# Fitting an antibody to a lysine-rich cupin surface

A surface crowded with lysines poses a double problem: each side chain ends in a positive charge, yet its hydrocarbon stem favors nonpolar company. This site on a cupin domain-containing protein from unclassified Clostridioides mixes such lysines with hydrophobic strand residues, and an antibody Fv must accommodate both.

Target: MVEQIFKLSVPNNERIVKKVISHEDFSYLQIVLNKGDKLAKYLSNANTYITVVRGTLSICLGKQEIHQYNAGILLKIPINTKIDVKNLHDDVLELIVIKVPVS

Starting Fv: VH: QVQLVQSEAEVKKPGSSVKVSCKASGGTFEYYFFSWVRQAPGQGLEWMGGILLLFDSTNYAQKFQGRVTITADKSTSTAYMELSSLRSEDTAVYYCARPARGIRGSLGEDEEYWGQGTLVTVSS VL: DIQMTQSPSSLSASVGDRVTITCRASQSIRDELNWYQQKPGKAPKLLIYAASKLESGVPSRFSGSGSGTDFTLTISSLQPEDFATYYCQQDFGDPYTFGQGTKVEIK

Structure prediction before any mutation:
């Protein structure tokens, strides 16, 4: 087949962190967070695209106040941005994170 | 079962550097966040920084920015903390820790684990 | 930085006593507060996370409460193994910060 197939994990009330594609040219990650879960704060080392697939993303970027984004929103976050991702809501939060290295 | 084993105690002179290692066994190393915390003799705990291996990304407390470097070697499942320009007030026990939150892996990854600590003594 | 102030700095208590330790944040940290126990020569051990949630394997005599700026750790009936130093720690802001500690000693 000419296409290459990758499978996402089916969310089942468990947190998921999956590197679906890990490549020199970009990374594609599936992240599922339950209520109260969060990622450790980090500094982006690549252009980062976060798609909210389900639930509500609570996020602090750089020195900004916390903002919330519902499903269907895509964020582009530049390199060297402090990123603080949380699920502060009852519904499960599912994100697709794509990282594109700056060449 | 996750275990974190740190390198042995060191004695250093002012102005030099120290690199403390933290070898992890068990679990899925590449998804971990490793935190570094120090404790001066008779004093409280102080967070220094950490590395989120999922994104190969660090975050440092401002107090240590420019003097601390946190790295990891995935091939050996080992995290490192290097502190430069040492002074006597840097004498402390240095701990590595893996907080459970935000990363899921093998059995036991929902628990927090700490290394045994590494005493670094800076004396002139 | 978010300052974490614990009270008291030390206390003396007997086995079976109810012990209460408070922690105040210099700004709201919502419920993003952890409690640690540390015995001499040992690494800290997480007891409570998210202000009130008990870590796996921690006895139910430990409980946490509070949100915003004021938090409390309670030991309902002190046991011999509970003589230690206790720290609060916020993981809301950057950097993460600890309180100065509360030493619980045998009376």
């Amino acid at each position: 087949m000419v296409e290459q197939i990758f499978k996402l994990s089916v969310p089942n009330n468990e947190r998921i962190v999956k590197k679906v594609i890990s490549h020199e040219d970009f990374s594609y990650l599936q992240i599922v967070l339950n209520k109260g879960d969060k990622l450790a704060k980090y500094l982006s080392n690549a252009n980062t695209y976060i798609t909210v697939v389900r639930g509500t993303l609570s996020i602090c970027l750089g020195k900004q106040e916390i903002h919330q984004y519902n499903a269907g929103i895509l964020l582009k976050i530049p390199i060297n941005t402090k990123i603080d991702v949380k699920n502060l809501h009852d519904d499960v939060l599912e994100l697709i994170v794509i990282k594109v290295p700056v060449s | 079962q996750v275990q974190l084993v740190q390198s042995e105690a060191e004695v250093k002179k002012p102005g030099s550097s120290v690199k403390v290692s933290c070898k992890a066994s068990g679990g899925t190393f590449e998804y971990y966040f490793f935190s570094w915390v120090r404790q001066a003799p008779g004093q409280g705990l102080e967070w220094m920084g950490g590395i989120l291996l999922l994104f190969d990304s660090t975050n440092y407390a401002q107090k240590f920015q420019g003097r601390v470097t946190i790295t990891a070697d995935k091939s050996t499942s080992t995290a490192y903390m290097e502190l430069s320009s040492l002074r006597s007030e840097d004498t402390a026990v240095y701990y590595c820790a893996r907080p459970a939150r935000g990363i899921r892996g093998s059995l036991g990854e929902d628990e927090e684990y700490w290394g045994q600590g590494t005493l670094v003594t800076v004396s002139s | 930085d978010i300052q974490m102030t614990q009270s008291p700095s030390s206390l003396s208590a007997s086995v079976g006593d109810r012990v209460t330790i408070t922690c105040r944040a210099s700004q709201s940290i919502r419920d993003e507060l952890n409690w640690y126990q540390q015995k001499p020569g040992k690494a800290p051990k997480l007891l409570i996370y998210a202000a009130s949630k008990l870590e796996s394997g921690v006895p139910s005599r430990f409980s946490g409460s509070g949100s915003g700026t004021d938090f409390t750790l309670t030991i309902s009936s002190l046991q011999p193994e509970d003589f230690a130093t206790y720290y609060c720690q916020q993981d809301f802001g950057d950097p993460y910060t600890f309180g100065q500690g509360t030493k619980v000693e045998i009376k």

All structures here are computed, and every verdict on binding is a prediction drawn from a modelled interface, not a measurement. H: and L: mark the antibody's heavy and light chains, unprefixed residues belong to the target, and numbering is sequential along each chain. The baseline is the best design so far.

## 1. H:F55→L / L:G93→Y

Would you expect H:F55→L / L:G93→Y to weaken binding?

Prediction: Yes, a weaker binder. H:F55 lies against L29, Y42, V97 and K99, while leucine packs against only the first two and loses a backbone hydrogen bond to N45. L:Y93 finds no steady partner. Reduced coverage may explain the loss, though the replacements are not tested separately.

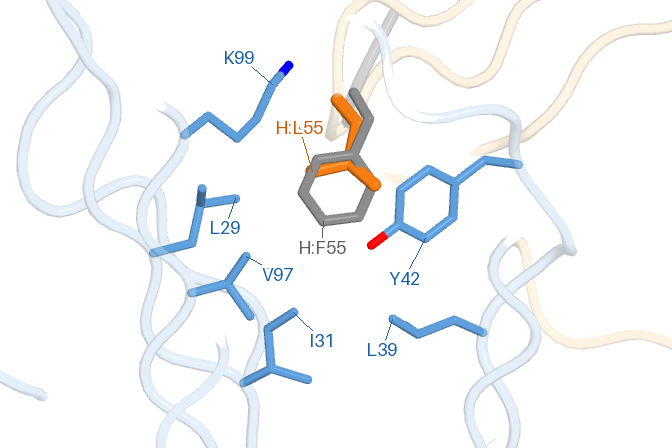
H:F55→L near L29, Y42, V97 and K99, with the old side chain gray, the new one orange and target residues blue. The close-ups each come from a single predicted structure, whose polar contacts are dashed; the description keeps to bonds found in a majority of the models.

## 2. H:Y31→L / L:E32→D

True or false: H:Y31→L / L:E32→D is predicted to outperform the baseline.

Prediction: False, it falls far short. In the baseline, H:Y31 rests on V17 and K19, and L:E32 forms salt bridges with K38 and K86. The shorter aspartate might not reach those lysines, but the candidate cannot be placed reliably, so its contacts are unknown.

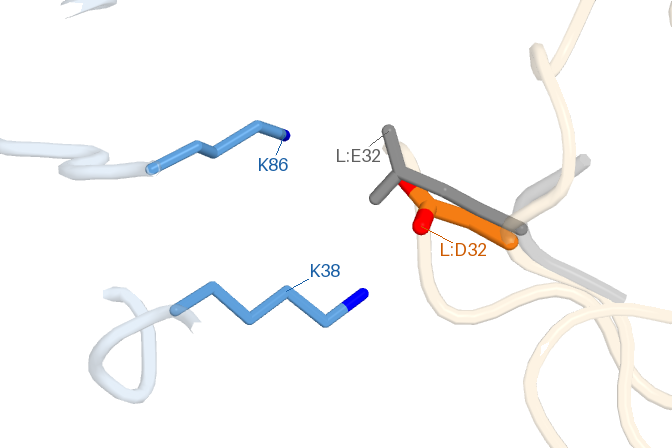
L:E32→D near K38 and K86, with the candidate laid onto the baseline's pose.

## 3. H:L54→F / H:S57→W

Is H:L54→F / H:S57→W a help, a hindrance or neither?

Prediction: A large hindrance. H:L54 fits against V17, K19 and L29, while H:S57 touches Y42 and hydrogen-bonds to the L43 backbone. Two bulky rings may overcrowd their loop, CDR-H2, although no dependable pose emerges to confirm this.

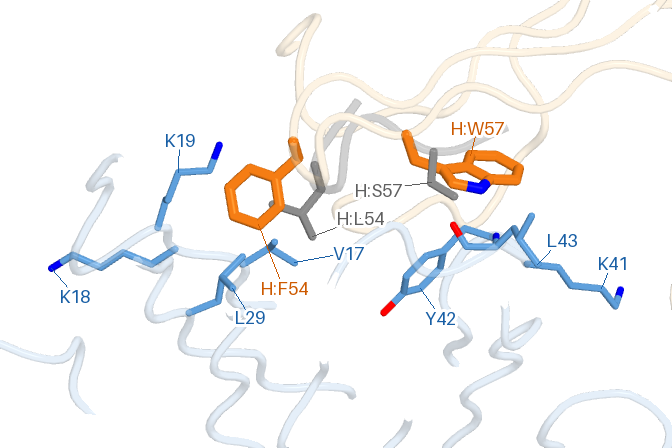
H:L54→F / H:S57→W near V17, K19, L29, Y42 and L43.

## 4. H:S57→Y / H:A100→Q

Does the modelled Fv bind better with H:S57→Y / H:A100→Q?

Prediction: No, far worse. H:A100 only grazes R15, whereas H:S57 bonds to the L43 backbone from a distance unlikely to suit tyrosine. With two replacements and an uncertain binding geometry, the cause stays open.

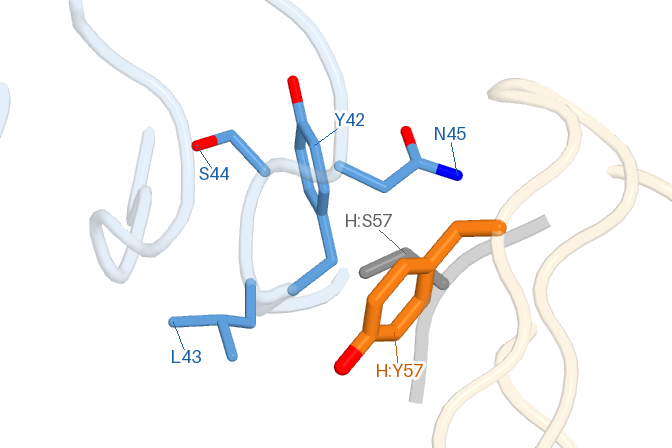
H:S57→Y beside Y42, L43, S44 and N45.

## 5. H:L54→A

Relative to the baseline, should H:L54→A bind more tightly or more loosely?

Prediction: More loosely. Alanine makes a backbone hydrogen bond to K19 but gives up leucine's packing against V17, K19 and L29. Neighboring H:F55 trades V97 and K99 packing for I31 and L39, suggesting that leucine both fills space and positions the loop.

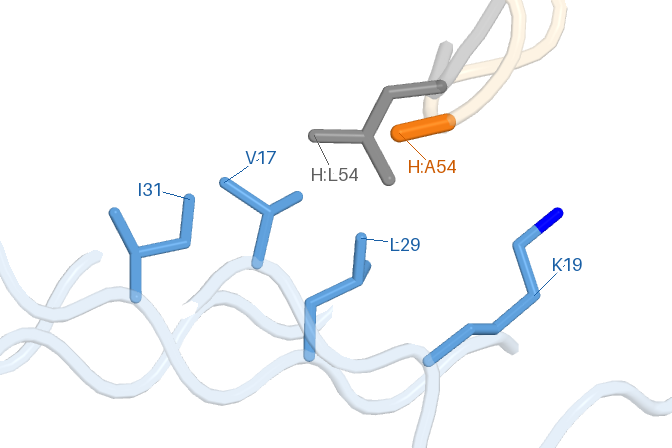
H:L54→A near V17, K19, L29 and I31.

## 6. L:G93→Y / L:D94→F

Would you expect L:G93→Y / L:D94→F to weaken binding?

Prediction: Not weaker; far stronger, in fact, and this becomes the baseline. Previously, L:G93 brushes K41 and L:D94 forms a salt bridge with K82. Now the pose shifts, with L:Y93 against G62, K63 and K82, and L:F94 against K41, Y42, L43 and K82.

These CDR-L3 rings plausibly gain more from covering lysine stems and hydrophobic residues than the charge pair provided. The same tyrosine lacks a partner in candidate 1, so its role appears to depend on context.

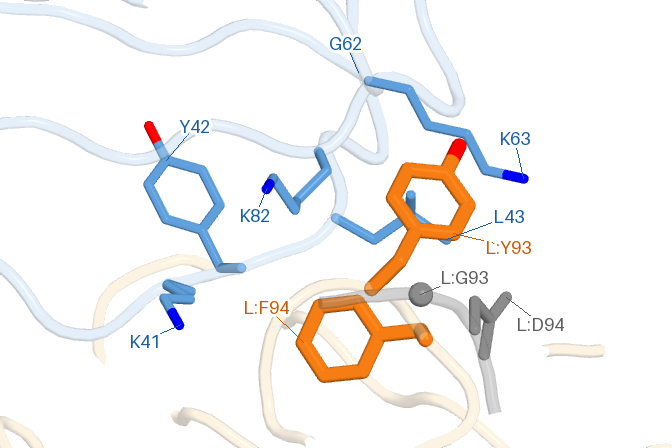
L:G93→Y / L:D94→F near K41, Y42, L43, G62, K63 and K82, with the old binder laid onto the new pose.

## 7. H:L53→W / H:S57→M

True or false: H:L53→W / H:S57→M is predicted to outperform the baseline.

Prediction: False, it underperforms badly. H:L53 hardly reaches K19, and tryptophan makes no lasting contact. H:M57 touches Y42, S44, N45 and K99 but lacks serine's hydrogen bond to L43. Touching more residues may not compensate for losing a well-placed hydroxyl.

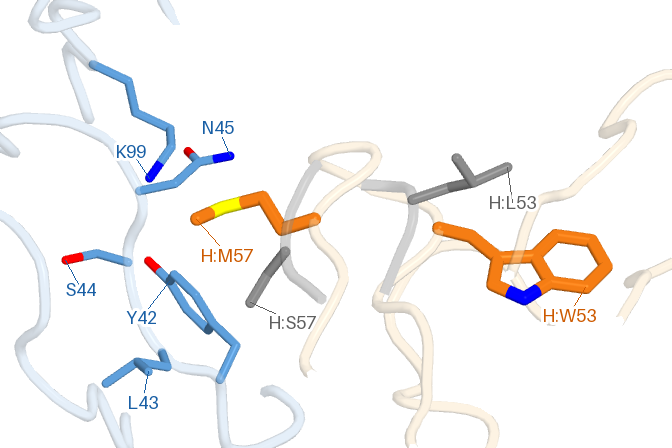
H:L53→W / H:S57→M with Y42, L43, S44, N45 and K99.

## 8. H:L52→M / H:A100→R

What is your verdict on H:L52→M / H:A100→R: help, hindrance or neither?

Prediction: A help, and both replacements join the baseline. Methionine meets A40 and Y42 just as leucine does. H:A100 has no steady partner, and arginine only skims K38. Nearby, H:F55 leaves L39 and packs against V97 and K99, while H:F33 regains A40. The benefit may be indirect, and neither replacement can claim it alone.

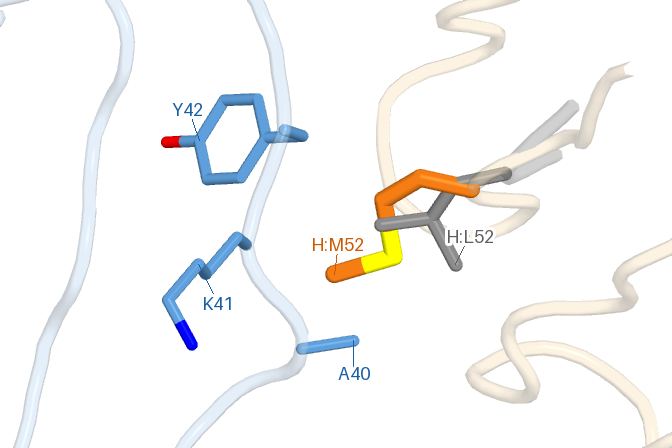
H:L52→M beside A40, K41 and Y42.

## 9. H:Y31→D

Does the modelled Fv bind better with H:Y31→D?

Prediction: Yes, better, and it is carried forward. Aspartate in CDR-H1 keeps tyrosine's contact with V17 and adds a salt bridge to R15. L:D91 also recovers a salt bridge with K41. Matching the target's positive charge is the likely advantage.

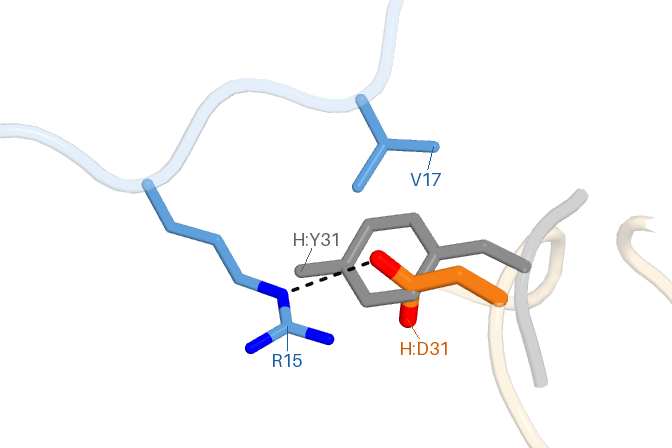
H:Y31→D beside R15 and V17.

## 10. H:R101→G

Should H:R101→G make a tighter or a looser binder than the baseline?

Prediction: Looser. H:R101 lies against R15 despite their like charges, whereas glycine merely grazes K38, L39 and A40. H:I103 also loses its backbone hydrogen bond with G36. Glycine's flexibility may unsettle CDR-H3 enough to outweigh any relief from repulsion.

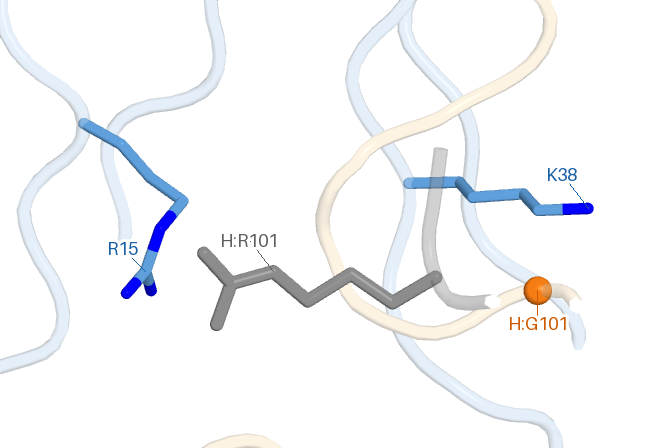
H:R101→G near R15 and K38.

## 11. H:S57→Y / H:I103→V

Would you expect H:S57→Y / H:I103→V to weaken binding?

Prediction: Yes, a weaker binder. Valine preserves isoleucine's contacts with G36, K38 and K86 and adds L88. Tyrosine touches Y42 and L43 but forfeits serine's hydrogen bond, and H:F55 stops packing against V97 and K99. That points toward the tyrosine without isolating it.

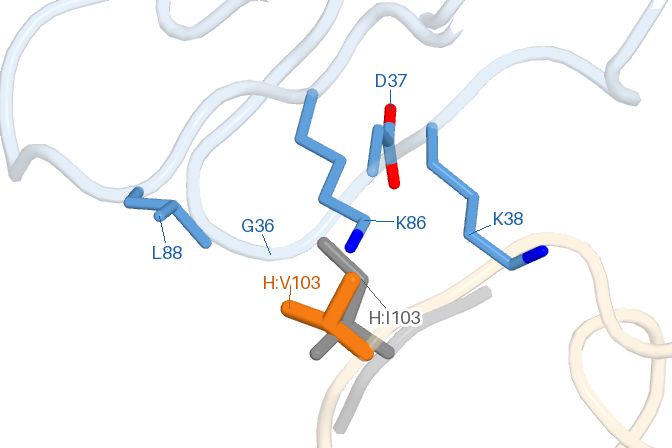
H:I103→V near G36, K38, K86 and L88.

## 12. H:F55→V / L:F92→Y

True or false: H:F55→V / L:F92→Y is predicted to outperform the baseline.

Prediction: False, the two roughly tie, and the baseline stays. Valine loses L29 and V97 but retains Y42, K99 and both backbone hydrogen bonds. L:Y92 reproduces phenylalanine's contacts with K63 and K82. A ring at H:55 thus seems dispensable here, unless the tyrosine masks a cost.

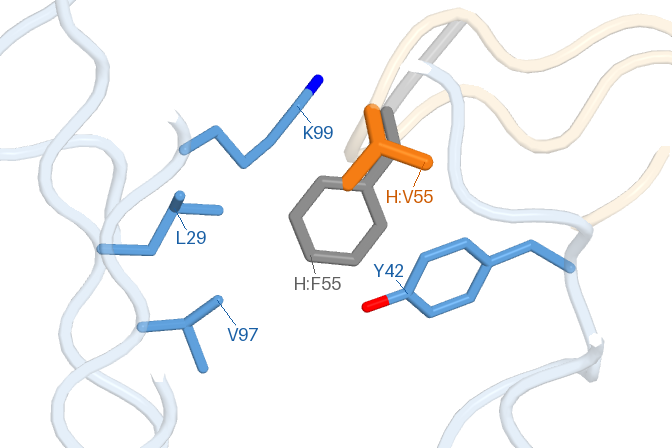
H:F55→V near L29, Y42, V97 and K99.

## 13. H:F55→W / L:F92→T

Is H:F55→W / L:F92→T a help, a hindrance or neither?

Prediction: A large hindrance. Tryptophan covers the same residues as H:F55 but loses the backbone hydrogen bond to K99, and H:D56 loses its bond to N45. L:T92 still bonds to K82, yet both it and L:Q27 let go of K63. Either disturbance could be responsible.

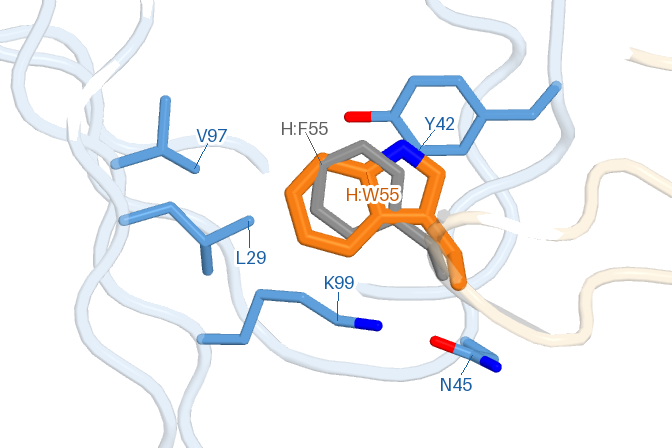
H:F55→W near L29, Y42, N45, V97 and K99.

## 14. L:R30→L

Does the modelled Fv bind better with L:R30→L?

Prediction: No, about the same, so arginine stays. Leucine still rests on E65 but surrenders the salt bridge to it and the hydrogen bonds to the K63 and Q64 backbones. Such bonds compete with water and may be worth little here, or a salt bridge gained between L:E32 and K86 may compensate.

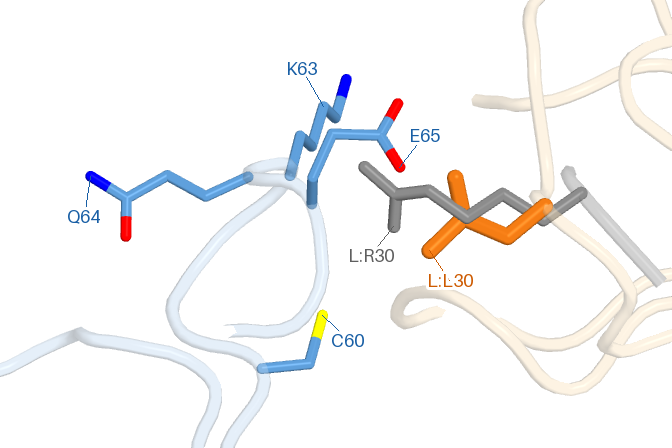
L:R30→L near C60, K63, Q64 and E65.

## 15. L:F94→Q

Relative to the baseline, should L:F94→Q bind more tightly or more loosely?

Prediction: More loosely. Phenylalanine nestles among K41, Y42, L43 and K82, while polar glutamine scarcely reaches the first two. This single replacement supports the idea that nonpolar packing at L:94 matters in its own right.

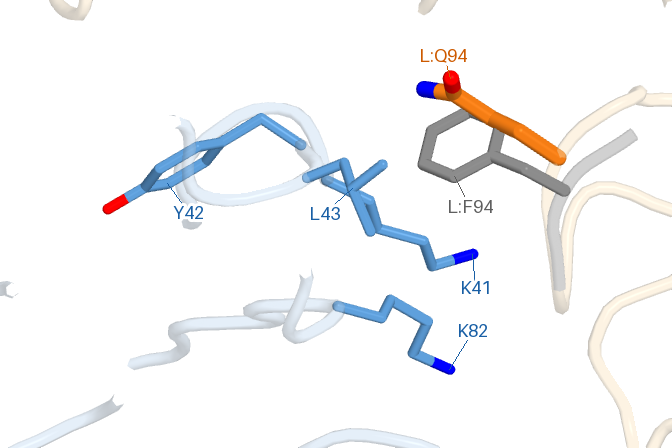
L:F94→Q near K41, Y42, L43 and K82.

## The resulting design

The overall best is candidate 9, which carries H:Y31→D / H:L52→M / H:A100→R / L:G93→Y / L:D94→F. It is predicted to bind far better than the starting Fv, and its interface is modelled with confidence.

Final Fv: VH: QVQLVQSEAEVKKPGSSVKVSCKASGGTFEDYFFSWVRQAPGQGLEWMGGIMLLFDSTNYAQKFQGRVTITADKSTSTAYMELSSLRSEDTAVYYCARPRRGIRGSLGEDEEYWGQGTLVTVSS VL: DIQMTQSPSSLSASVGDRVTITCRASQSIRDELNWYQQKPGKAPKLLIYAASKLESGVPSRFSGSGSGTDFTLTISSLQPEDFATYYCQQDFYFPYTFGQGTKVEIK

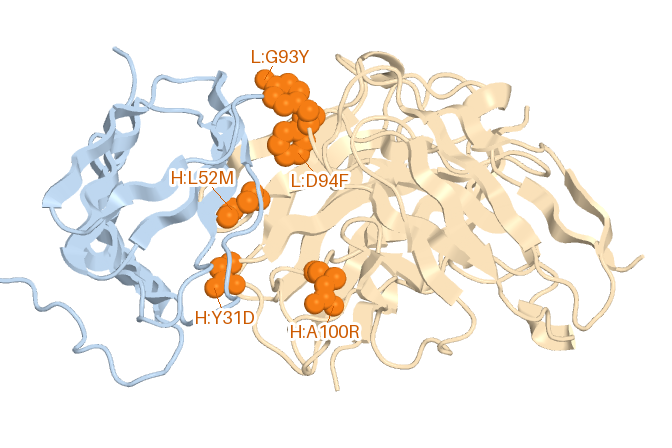
The final complex, with the target pale blue, the binder pale orange and side chains that differ from the start as orange spheres.

## What this target wants

The predictions favor aromatic rings at L:93 and L:94, spread across K41, Y42, K63 and K82, with the clearest evidence for L:F94. They also favor aspartate at H:31, facing R15. The target's positive residues thus invite a countercharge in one place and nonpolar cover in another.

In CDR-H2, the favored arrangement is methionine at H:52 (tested only alongside H:R100), leucine at H:54, a hydrophobic residue at H:55 that preserves the backbone bonds to N45 and K99, and serine at H:57. Elsewhere, L:30 accepts either arginine or leucine.

The predictions discourage alanine at H:54, glycine at H:101 and glutamine at L:94. They also warn against enlarging H:S57: every candidate that does so fares worse, although each carries a second replacement.